Scientist: The target is an Lrp/AsnC family transcriptional regulator from the TACK group.

Target sequence: METGYILFSLKPGQKKDFILRIRKVKHVKEARLVLGNWDAIAKVEAEDVKELEKVFFNNIDKIPGLASSRLYIKACPRTRK

Starting antibody Fv, numbered sequentially along each chain: VH: QVQLVQSGAEVKKPGSSVKVSCKASGGLSPFDTISWVRQAPGQGLEWMGWILPVFDLTNYAQKFQGRVIITADESSNTAYMELNSLKSEDTAVYYCAKNGEFKDSDDDWVEIDVMDIWGQGTMVTVSS VL: DIVLTQTPLSLPVSLGDQASISCRSSQSLEDSDGNTLLHWYLQKPGQSPKLLIYKVSDRASGVPDRFSGSGSGTDFTLKISRVEAEDLGVYFCSQTLSSKVITFGAGTKLELK

Computed backbone of the complex, before any changes:
């Protein structure tokens, strides 16, 4: 099980529609709007890094209203579990 | 309820460094941002920088770039602020603070970059 | 940097008075979605700052309704309808519109005459 986090910048006026769409993606465990430096943040989980990357590029990165996104995958040394 | 507990007061000589800790006693959410703010005696509040621990992302006020290092240890729910090359004008109370989580009109949680929860402060005195 | 100018710097009051504190921003604090990122803090003597009001007018948890915030664009006001002893201290406005550089006003000391 691998965990990733995604930072989003959104186009103006798109926050509510975006958050509803991202929450419907199977691998997304939690998502919240942010008022500040970015517009939204999400937690994603998958069996491995390749699946996380597929979900990101195939499902998440294509959601309408997205201006930019950045995926962070936590390497999982044995002490992080 | 998250509570931020900071390390104790320090007395330092000019040219030295100080590292202040800030432990979140209830844990930190992956969405939490920790800011550091200082207040010199009789003065106002001065923002130094923030960290988003889950991404190990930092941002520093220009005044402190090159002298401040903000870090976090997720396993201990602790953030740290290190200030190097101390001068007498760095004498201040140093606070950590956490961003706020609020419900909007649609009953959704929203993260707001406002300093909702503050630590108790750490007095750092720089004197010869 | 966004400069926040508070007036007055000192506000002597009697208990039960109405108090009004102004915060003026060097530029608009509205984001592209219509949110206005202006906040108010109270620092009581010997204590850490505490959040009173966020986003101009929203009271933080546990903040009495005698505190109200208003304003838009560059001009903001904090009002206390009936000052109580527990309200004494220094009030700061703050902005987070440009999260890379967070700024504070210089503070307004609310004190007894």
């Amino acid at each position: 099980m691998e965990t990733g986090y995604i930072l989003f910048s959104l186009k103006p006026g798109q926050k509510k529609d975006f958050i509803l769409r991202i929450r419907k993606v199977k691998h997304v465990k939690e998502a919240r709007l942010v008022l500040g430096n970015w517009d939204a943040i999400a937690k994603v989980e998958a069996e491995d890094v390749k699946e996380l990357e597929k979900v990101f590029f195939n499902n998440i990165d294509k959601i309408p209203g997205l201006a930019s996104s950045r995926l962070y995958i936590k390497a999982c040394p044995r002490t992080r579990k | 309820q998250v509570q931020l507990v900071q390390s104790g007061a320090e007395v330092k000589k000019p040219g030295s460094s100080v590292k202040v800790s800030c432990k979140a006693s209830g844990g930190l959410s992956p969405f939490d941002t920790i800011s550091w703010v200082r207040q010199a005696p009789g003065q106002g509040l001065e923002w130094m920088g923030w960290i988003l621990p889950v991404f190990d992302l930092t941002n520093y006020a220009q005044k402190f770039q090159g002298r401040v290092i903000i870090t976090a240890d997720e396993s201990s729910n602790t953030a740290y602020m290190e200030l190097n090359s101390l001068k007498s004008e760095d004498t201040a109370v140093y606070y950590c603070a956490k961003n706020g989580e609020f419900k909007d009109s649609d009953d959704d949680w929203v993260e707001i970059d406002v300093m909702d929860i503050w630590g108790q402060g750490t007095m750092v005195t720089v004197s010869s | 940097d966004i400069v926040l100018t508070q007036t007055p710097l000192s506000l002597p009051v009697s208990l039960g008075d109405q108090a009004s504190i102004s915060c003026r921003s060097s530029q608009s604090l509205e984001d592209s979605d219509g949110n206005t990122l202006l906040h108010w803090y109270l620092q009581k003597p010997g204590q850490s700052p505490k959040l009173l009001i966020y986003k101009v007018s929203d009271r933080a948890s546990g903040v009495p309704d005698r505190f109200s915030g208003s304003g838009s664009g560059t001009d903001f006001t904090l009002k206390i309808s009936r000052v109580e002893a527990e309200d004494l201290g220094v009030y700061f406005c703050s902005q987070t519109l440009s999260s890379k550089v967070i700024t504070f006003g210089a503070g307004t000391k609310l004190e007894l005459k």

Structures and binding outcomes here are all computed predictions, not measurements.

The first trial is VH D113N. In CDR-H3, Asp113 touches target Gly36 and hydrogen-bonds to the backbones of Leu35 and Asn37. Should I expect a boost in binding?

Colleague: No, expect essentially no change. Asn113 keeps the backbone bond to Leu35 and still hydrogen-bonds to Asn37, so the charge seems dispensable.

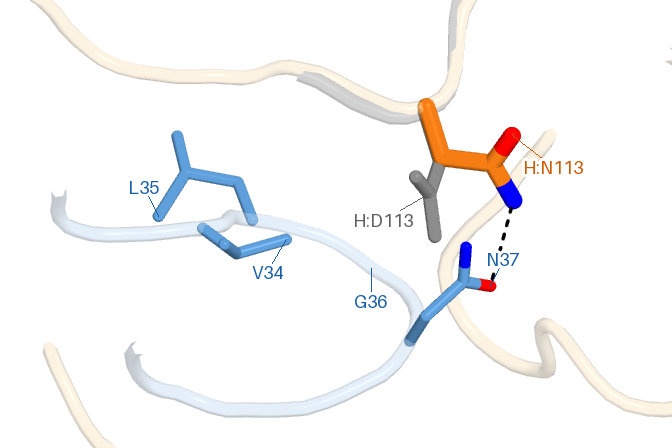
VH D113N beside target Val34 to Asn37, with the old side chain gray, the new one orange and target residues blue. Each close-up shows one of several predicted models, with close polar atoms joined by dashes; a bond that most other predictions lack is treated as absent in the text.

Scientist: In the same loop, Asp104 forms a salt bridge with target Lys16, and Val110 rests against Leu33 and Leu35. Good or bad for binding: VH D104H+V110D?

Colleague: Bad, by prediction, with no reliable pose. Removing a salt bridge or putting a charge against leucines could each be responsible.

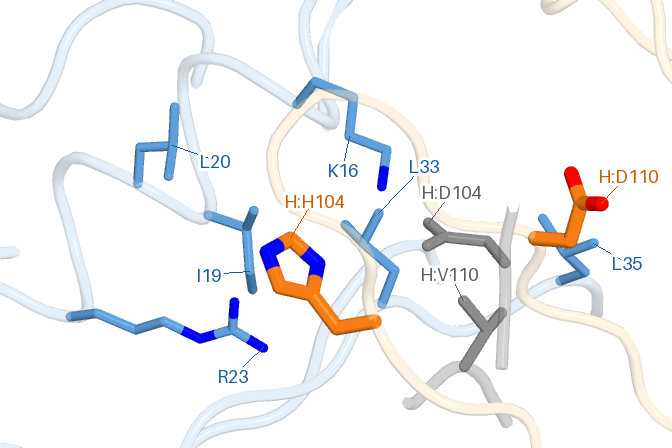
VH D104H+V110D laid onto the earlier pose, near target Lys16, Leu33 and Leu35.

Scientist: VH Asp106 also pairs with target Lys16. What is the expected effect of D106E?

Colleague: Little or none. The longer glutamate keeps the salt bridge and lies against Lys16, suggesting that either acid serves.

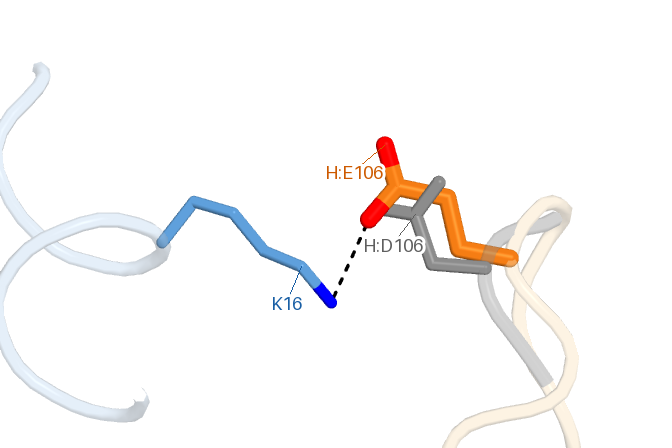
VH D106E beside target Lys16.

Scientist: Pro30 in CDR-H1 contacts target Tyr5, and Leu57 in CDR-H2 contacts Trp38 and Tyr72. Is VH P30H+L57S worse than the incumbent, still the starting design?

Colleague: Yes, predicted binding is worse, and the pose is uncertain. Both substitutions put polar groups where nonpolar ones met aromatic rings, which may hurt, but I cannot separate them.

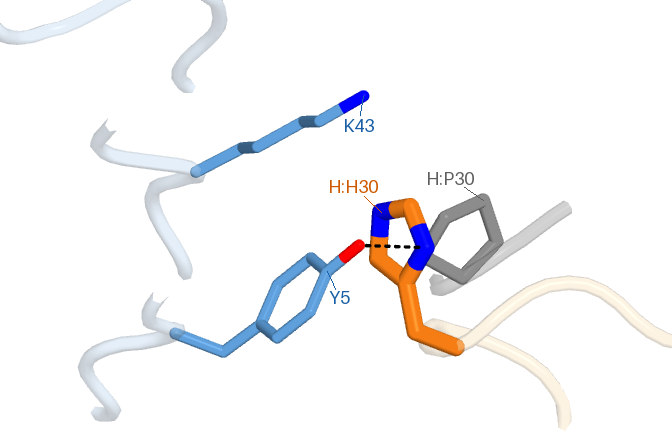
VH P30H near target Tyr5 and Lys43.

Scientist: VH Phe31 lies across the target's strands, on Glu30, Arg32 and Ile41. Is binding lower or higher after F31D?

Colleague: Far lower in the prediction, with no dependable pose. Aspartate probably forfeits the ring's broad contact while bringing negative charge near Glu30.

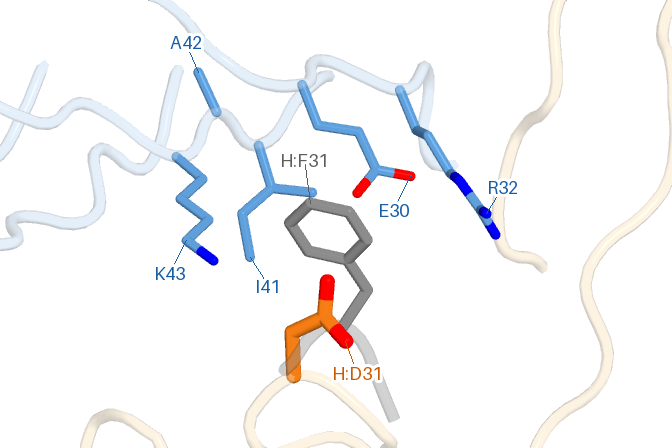
VH F31D laid onto the earlier pose, near target Glu30, Arg32 and Ile41.

Scientist: In CDR-L3, Ser99 touches target Asn37 and hydrogen-bonds to its backbone. Does VL S99G keep, gain or lose binding?

Colleague: It likely keeps it. Glycine bonds to Asn37 through its own backbone, so the serine side chain appears optional.

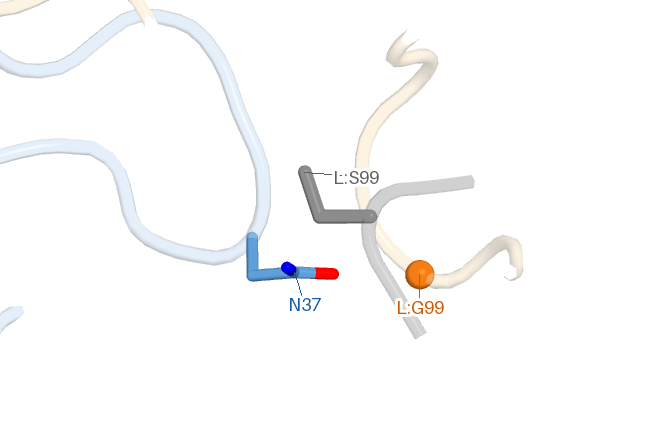
VL S99G beside target Asn37, with the old binder laid onto the new pose.

Scientist: VH Glu111 contacts target Arg32 and Val34, forms a salt bridge with Arg32, and pairs backbone to backbone with Leu33 and Leu35. VL Ser98 has no stable contact. Should I expect a boost from VH E111P + VL S98N?

Colleague: No, expect a decline, and no trustworthy pose. Proline lacks an amide hydrogen and could disrupt that strand-like pairing, though it isn't tested alone.

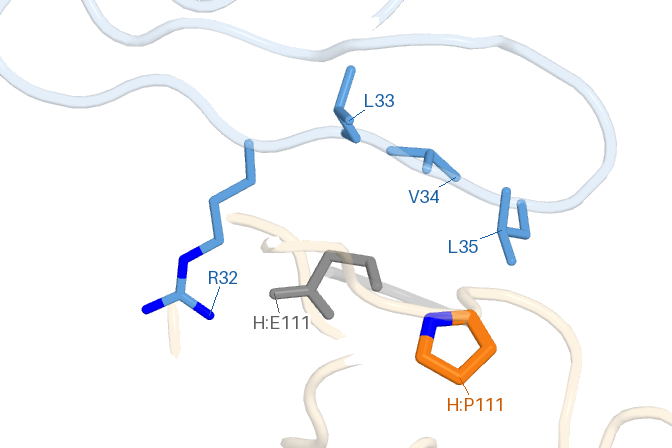
VH E111P laid onto the earlier pose, along target Arg32 to Leu35.

Scientist: Good or bad: VH P30S+F31L, replacing the proline on target Tyr5 and the ring on Glu30, Arg32 and Ile41?

Colleague: Very bad for predicted binding, with no settled pose. Leucine may cover too little of the strands, and serine may loosen the loop.

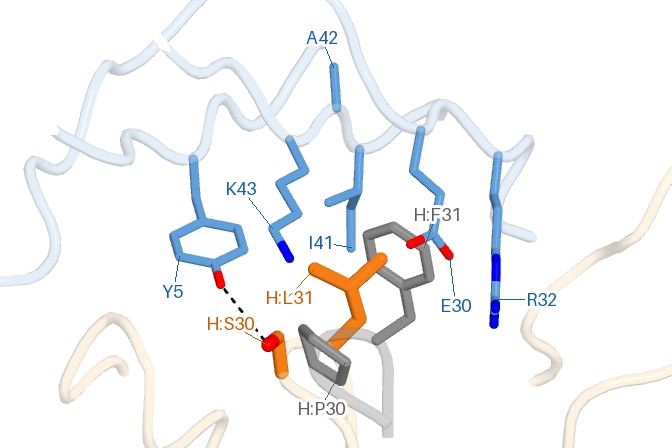
VH P30S+F31L near target Tyr5, Glu30, Arg32 and Ile41.

Scientist: What is the expected effect of VH F31V alone, at that same patch?

Colleague: Diminished binding, again without a convincing pose. Valine is nonpolar but small, so hydrophobicity alone seems insufficient.

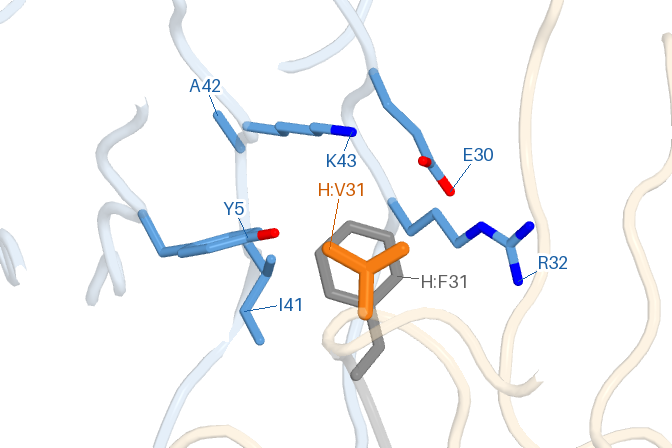
VH F31V near target Glu30, Arg32 and Ile41.

Scientist: VH E111Y replaces the glutamate that bridges to target Arg32 and touches Val34. Is it worse than the incumbent?

Colleague: No, it is predicted to be better and becomes the incumbent. The salt bridge goes, but Tyr111 keeps both side-chain contacts and the backbone bonds to Leu33 and Leu35. Nonpolar packing apparently matters more here than charge.

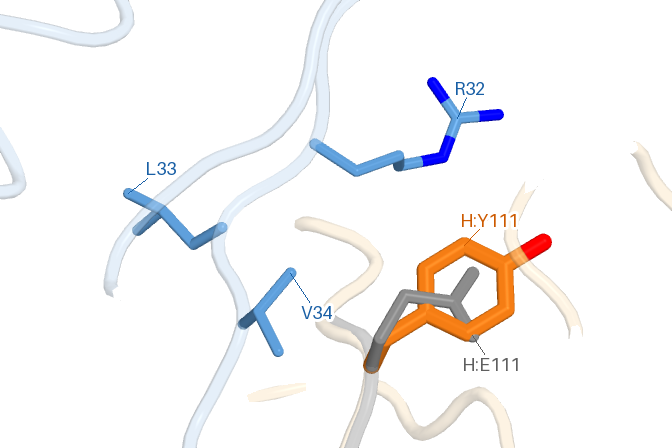
VH E111Y beside target Arg32, Leu33 and Val34.

Scientist: Now VH Tyr111 sits on target Arg32 and Val34, while Phe31 also reaches Tyr5 and Ala42. Is binding lower or higher after VH F31L+Y111W?

Colleague: Lower, as modelled. Trp111 retains the tyrosine's contacts, but Leu31 touches only Tyr5 and Ile41, and VH Asp113 loses its hold on Leu35, Gly36 and Asn37. The missing phenyl ring fits earlier losses, although tryptophan's bulk could contribute.

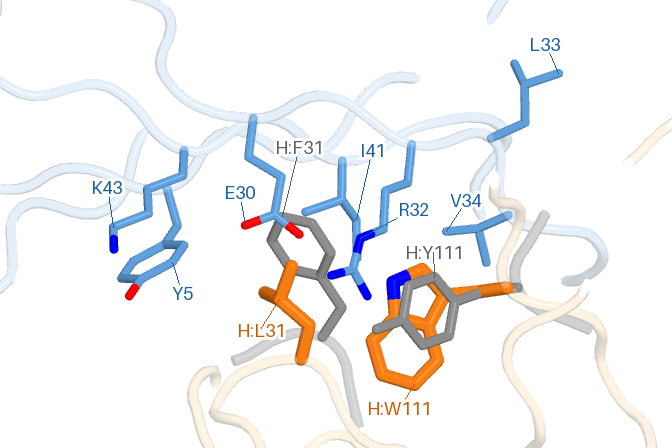
VH F31L+Y111W near target Tyr5, Arg32, Val34 and Ile41.

Scientist: Does VH Y111I + VL S98N keep, gain or lose binding? The tyrosine covers target Arg32 and Val34; the serine has no lasting partner.

Colleague: It likely gains, and both substitutions carry forward. Ile111 makes the same contacts and backbone bonds, and VL Asn98 has no steady partner either, so contacts don't explain the gain. Beta-branched isoleucine may favor the extended backbone, but neither substitution is isolated.

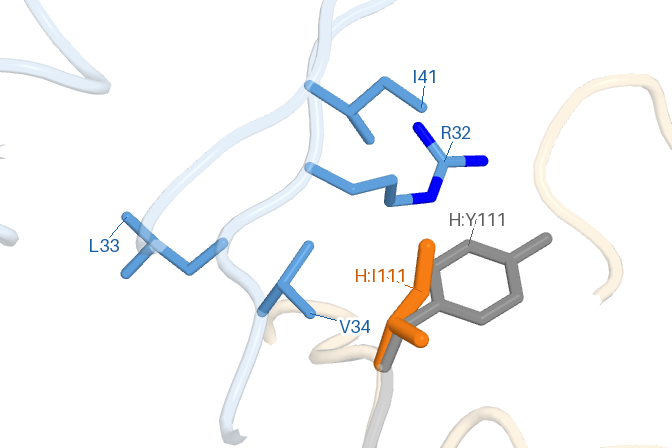
VH Y111I near target Arg32, Val34 and Ile41.

Scientist: VH Glu101 leans on target Arg32 and forms a salt bridge with it. Should I expect E101T to boost binding?

Colleague: No, expect about the same. Threonine makes no consistent contact, so that bridge probably contributes little.

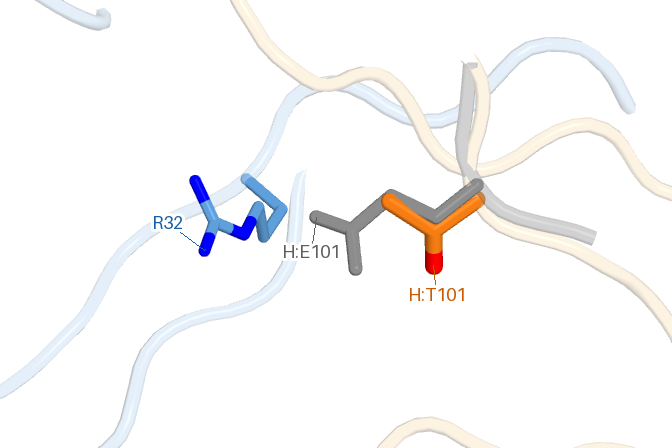
VH E101T near target Arg32.

Scientist: VH Leu57 currently touches target Trp38, and Val110 meets Leu33 and Leu35. Good or bad: VH L57H+V110Y?

Colleague: Bad, according to the prediction. His57 only grazes Trp38 and Tyr72, while Tyr110 still meets both leucines. Looser packing at 57 or crowding at 110 might explain it.

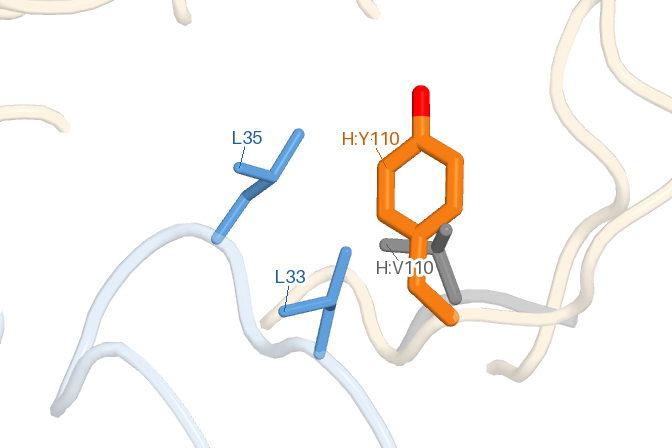
VH V110Y beside target Leu33 and Leu35.

Scientist: What is the expected effect of VH E101W+D113F? Glu101 pairs with target Arg32; Asp113 touches Gly36 and bonds to Leu35's backbone.

Colleague: Enhanced binding, making this the incumbent. Trp101 lies against Arg32, which gains a salt bridge from VH Asp108. Phe113 keeps the backbone bond and rests on Asn37. Small neutral replacements changed little at either position, so added aromatic surface plausibly helps, though the credit can't be divided.

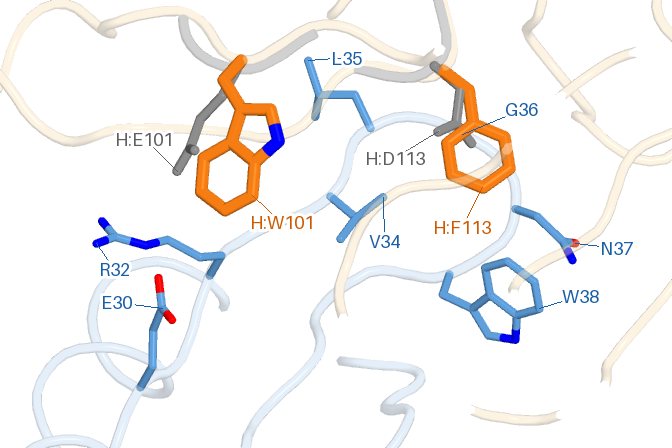
VH E101W+D113F near target Arg32, Leu35, Gly36 and Asn37.

Scientist: In CDR-H2, Leu52 sits against target Leu7 and Trp38. Is VH L52F worse than the incumbent?

Colleague: No, their predicted binding is comparable, so leucine stays. Phe52 merely brushes Leu7 and Ile41, and VH Phe113 loses its bond to Leu35, while VL Ser99 and Lys100 gain backbone bonds to Asn37. These shifts may roughly cancel.

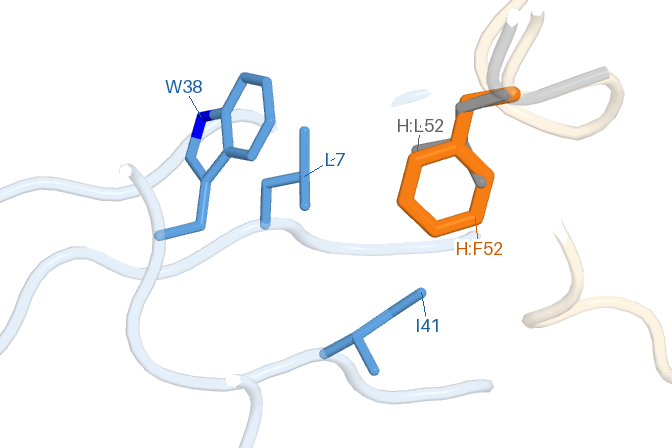
VH L52F near target Leu7, Trp38 and Ile41.

Scientist: VH Phe31 now spans target Tyr5, Glu30, Arg32, Ile41, Ala42 and Lys43. Is binding lower or higher after F31V in this background?

Colleague: Predicted lower. Valine reaches only Tyr5 and Ile41. VH Phe55 also loses target Ile6, and VH Ile111 loses Arg32, suggesting that the ring helps seat its neighbors.

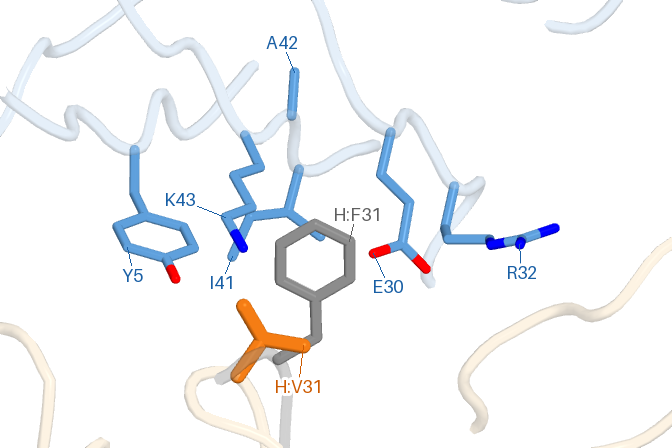
VH F31V near target Tyr5, Glu30, Arg32, Ile41 and Lys43.

Scientist: Which design is best overall?

Colleague: The one carrying VH E101W+E111I+D113F + VL S98N. Its predicted binding is far better than the start's, with a confidently modelled interface.

Final sequence: VH: QVQLVQSGAEVKKPGSSVKVSCKASGGLSPFDTISWVRQAPGQGLEWMGWILPVFDLTNYAQKFQGRVIITADESSNTAYMELNSLKSEDTAVYYCAKNGWFKDSDDDWVIIFVMDIWGQGTMVTVSS VL: DIVLTQTPLSLPVSLGDQASISCRSSQSLEDSDGNTLLHWYLQKPGQSPKLLIYKVSDRASGVPDRFSGSGSGTDFTLKISRVEAEDLGVYFCSQTLNSKVITFGAGTKLELK

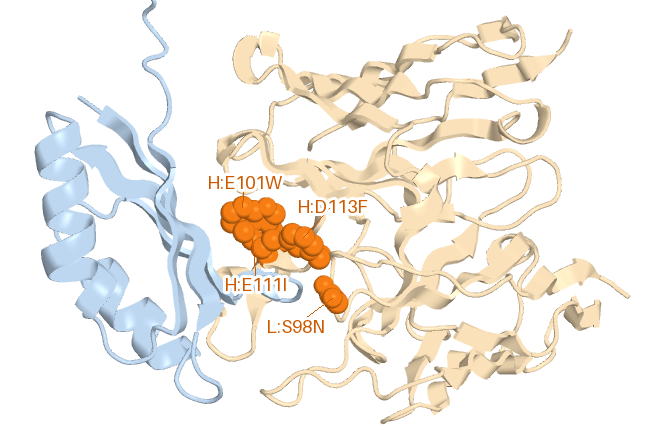
The final complex, with the target pale blue, the binder pale orange and changed side chains as orange spheres.

Scientist: What does this target want from a binder?

Colleague: The predictions favor phenylalanine at VH 31, covering the target's strands around Ile41, with VH Pro30, Leu52 and Phe55 packing nearby. They favor CDR-H3 pairing its backbone with target Leu33 and Leu35, using an uncharged side chain at VH 111, best isoleucine in the combination tried. Aromatics at VH 101 and 113 are favored together, against target Arg32 and Asn37. Acidic VH residues 104, 106 and 108 remain paired with target Lys16, Arg23 and Arg32, though their individual value is unestablished.

The clearest thing to avoid is a smaller side chain at VH 31. On weaker evidence from paired substitutions, the predictions also disfavor proline at VH 111, charge or bulk at VH 110, and polar residues at VH 30 and 57.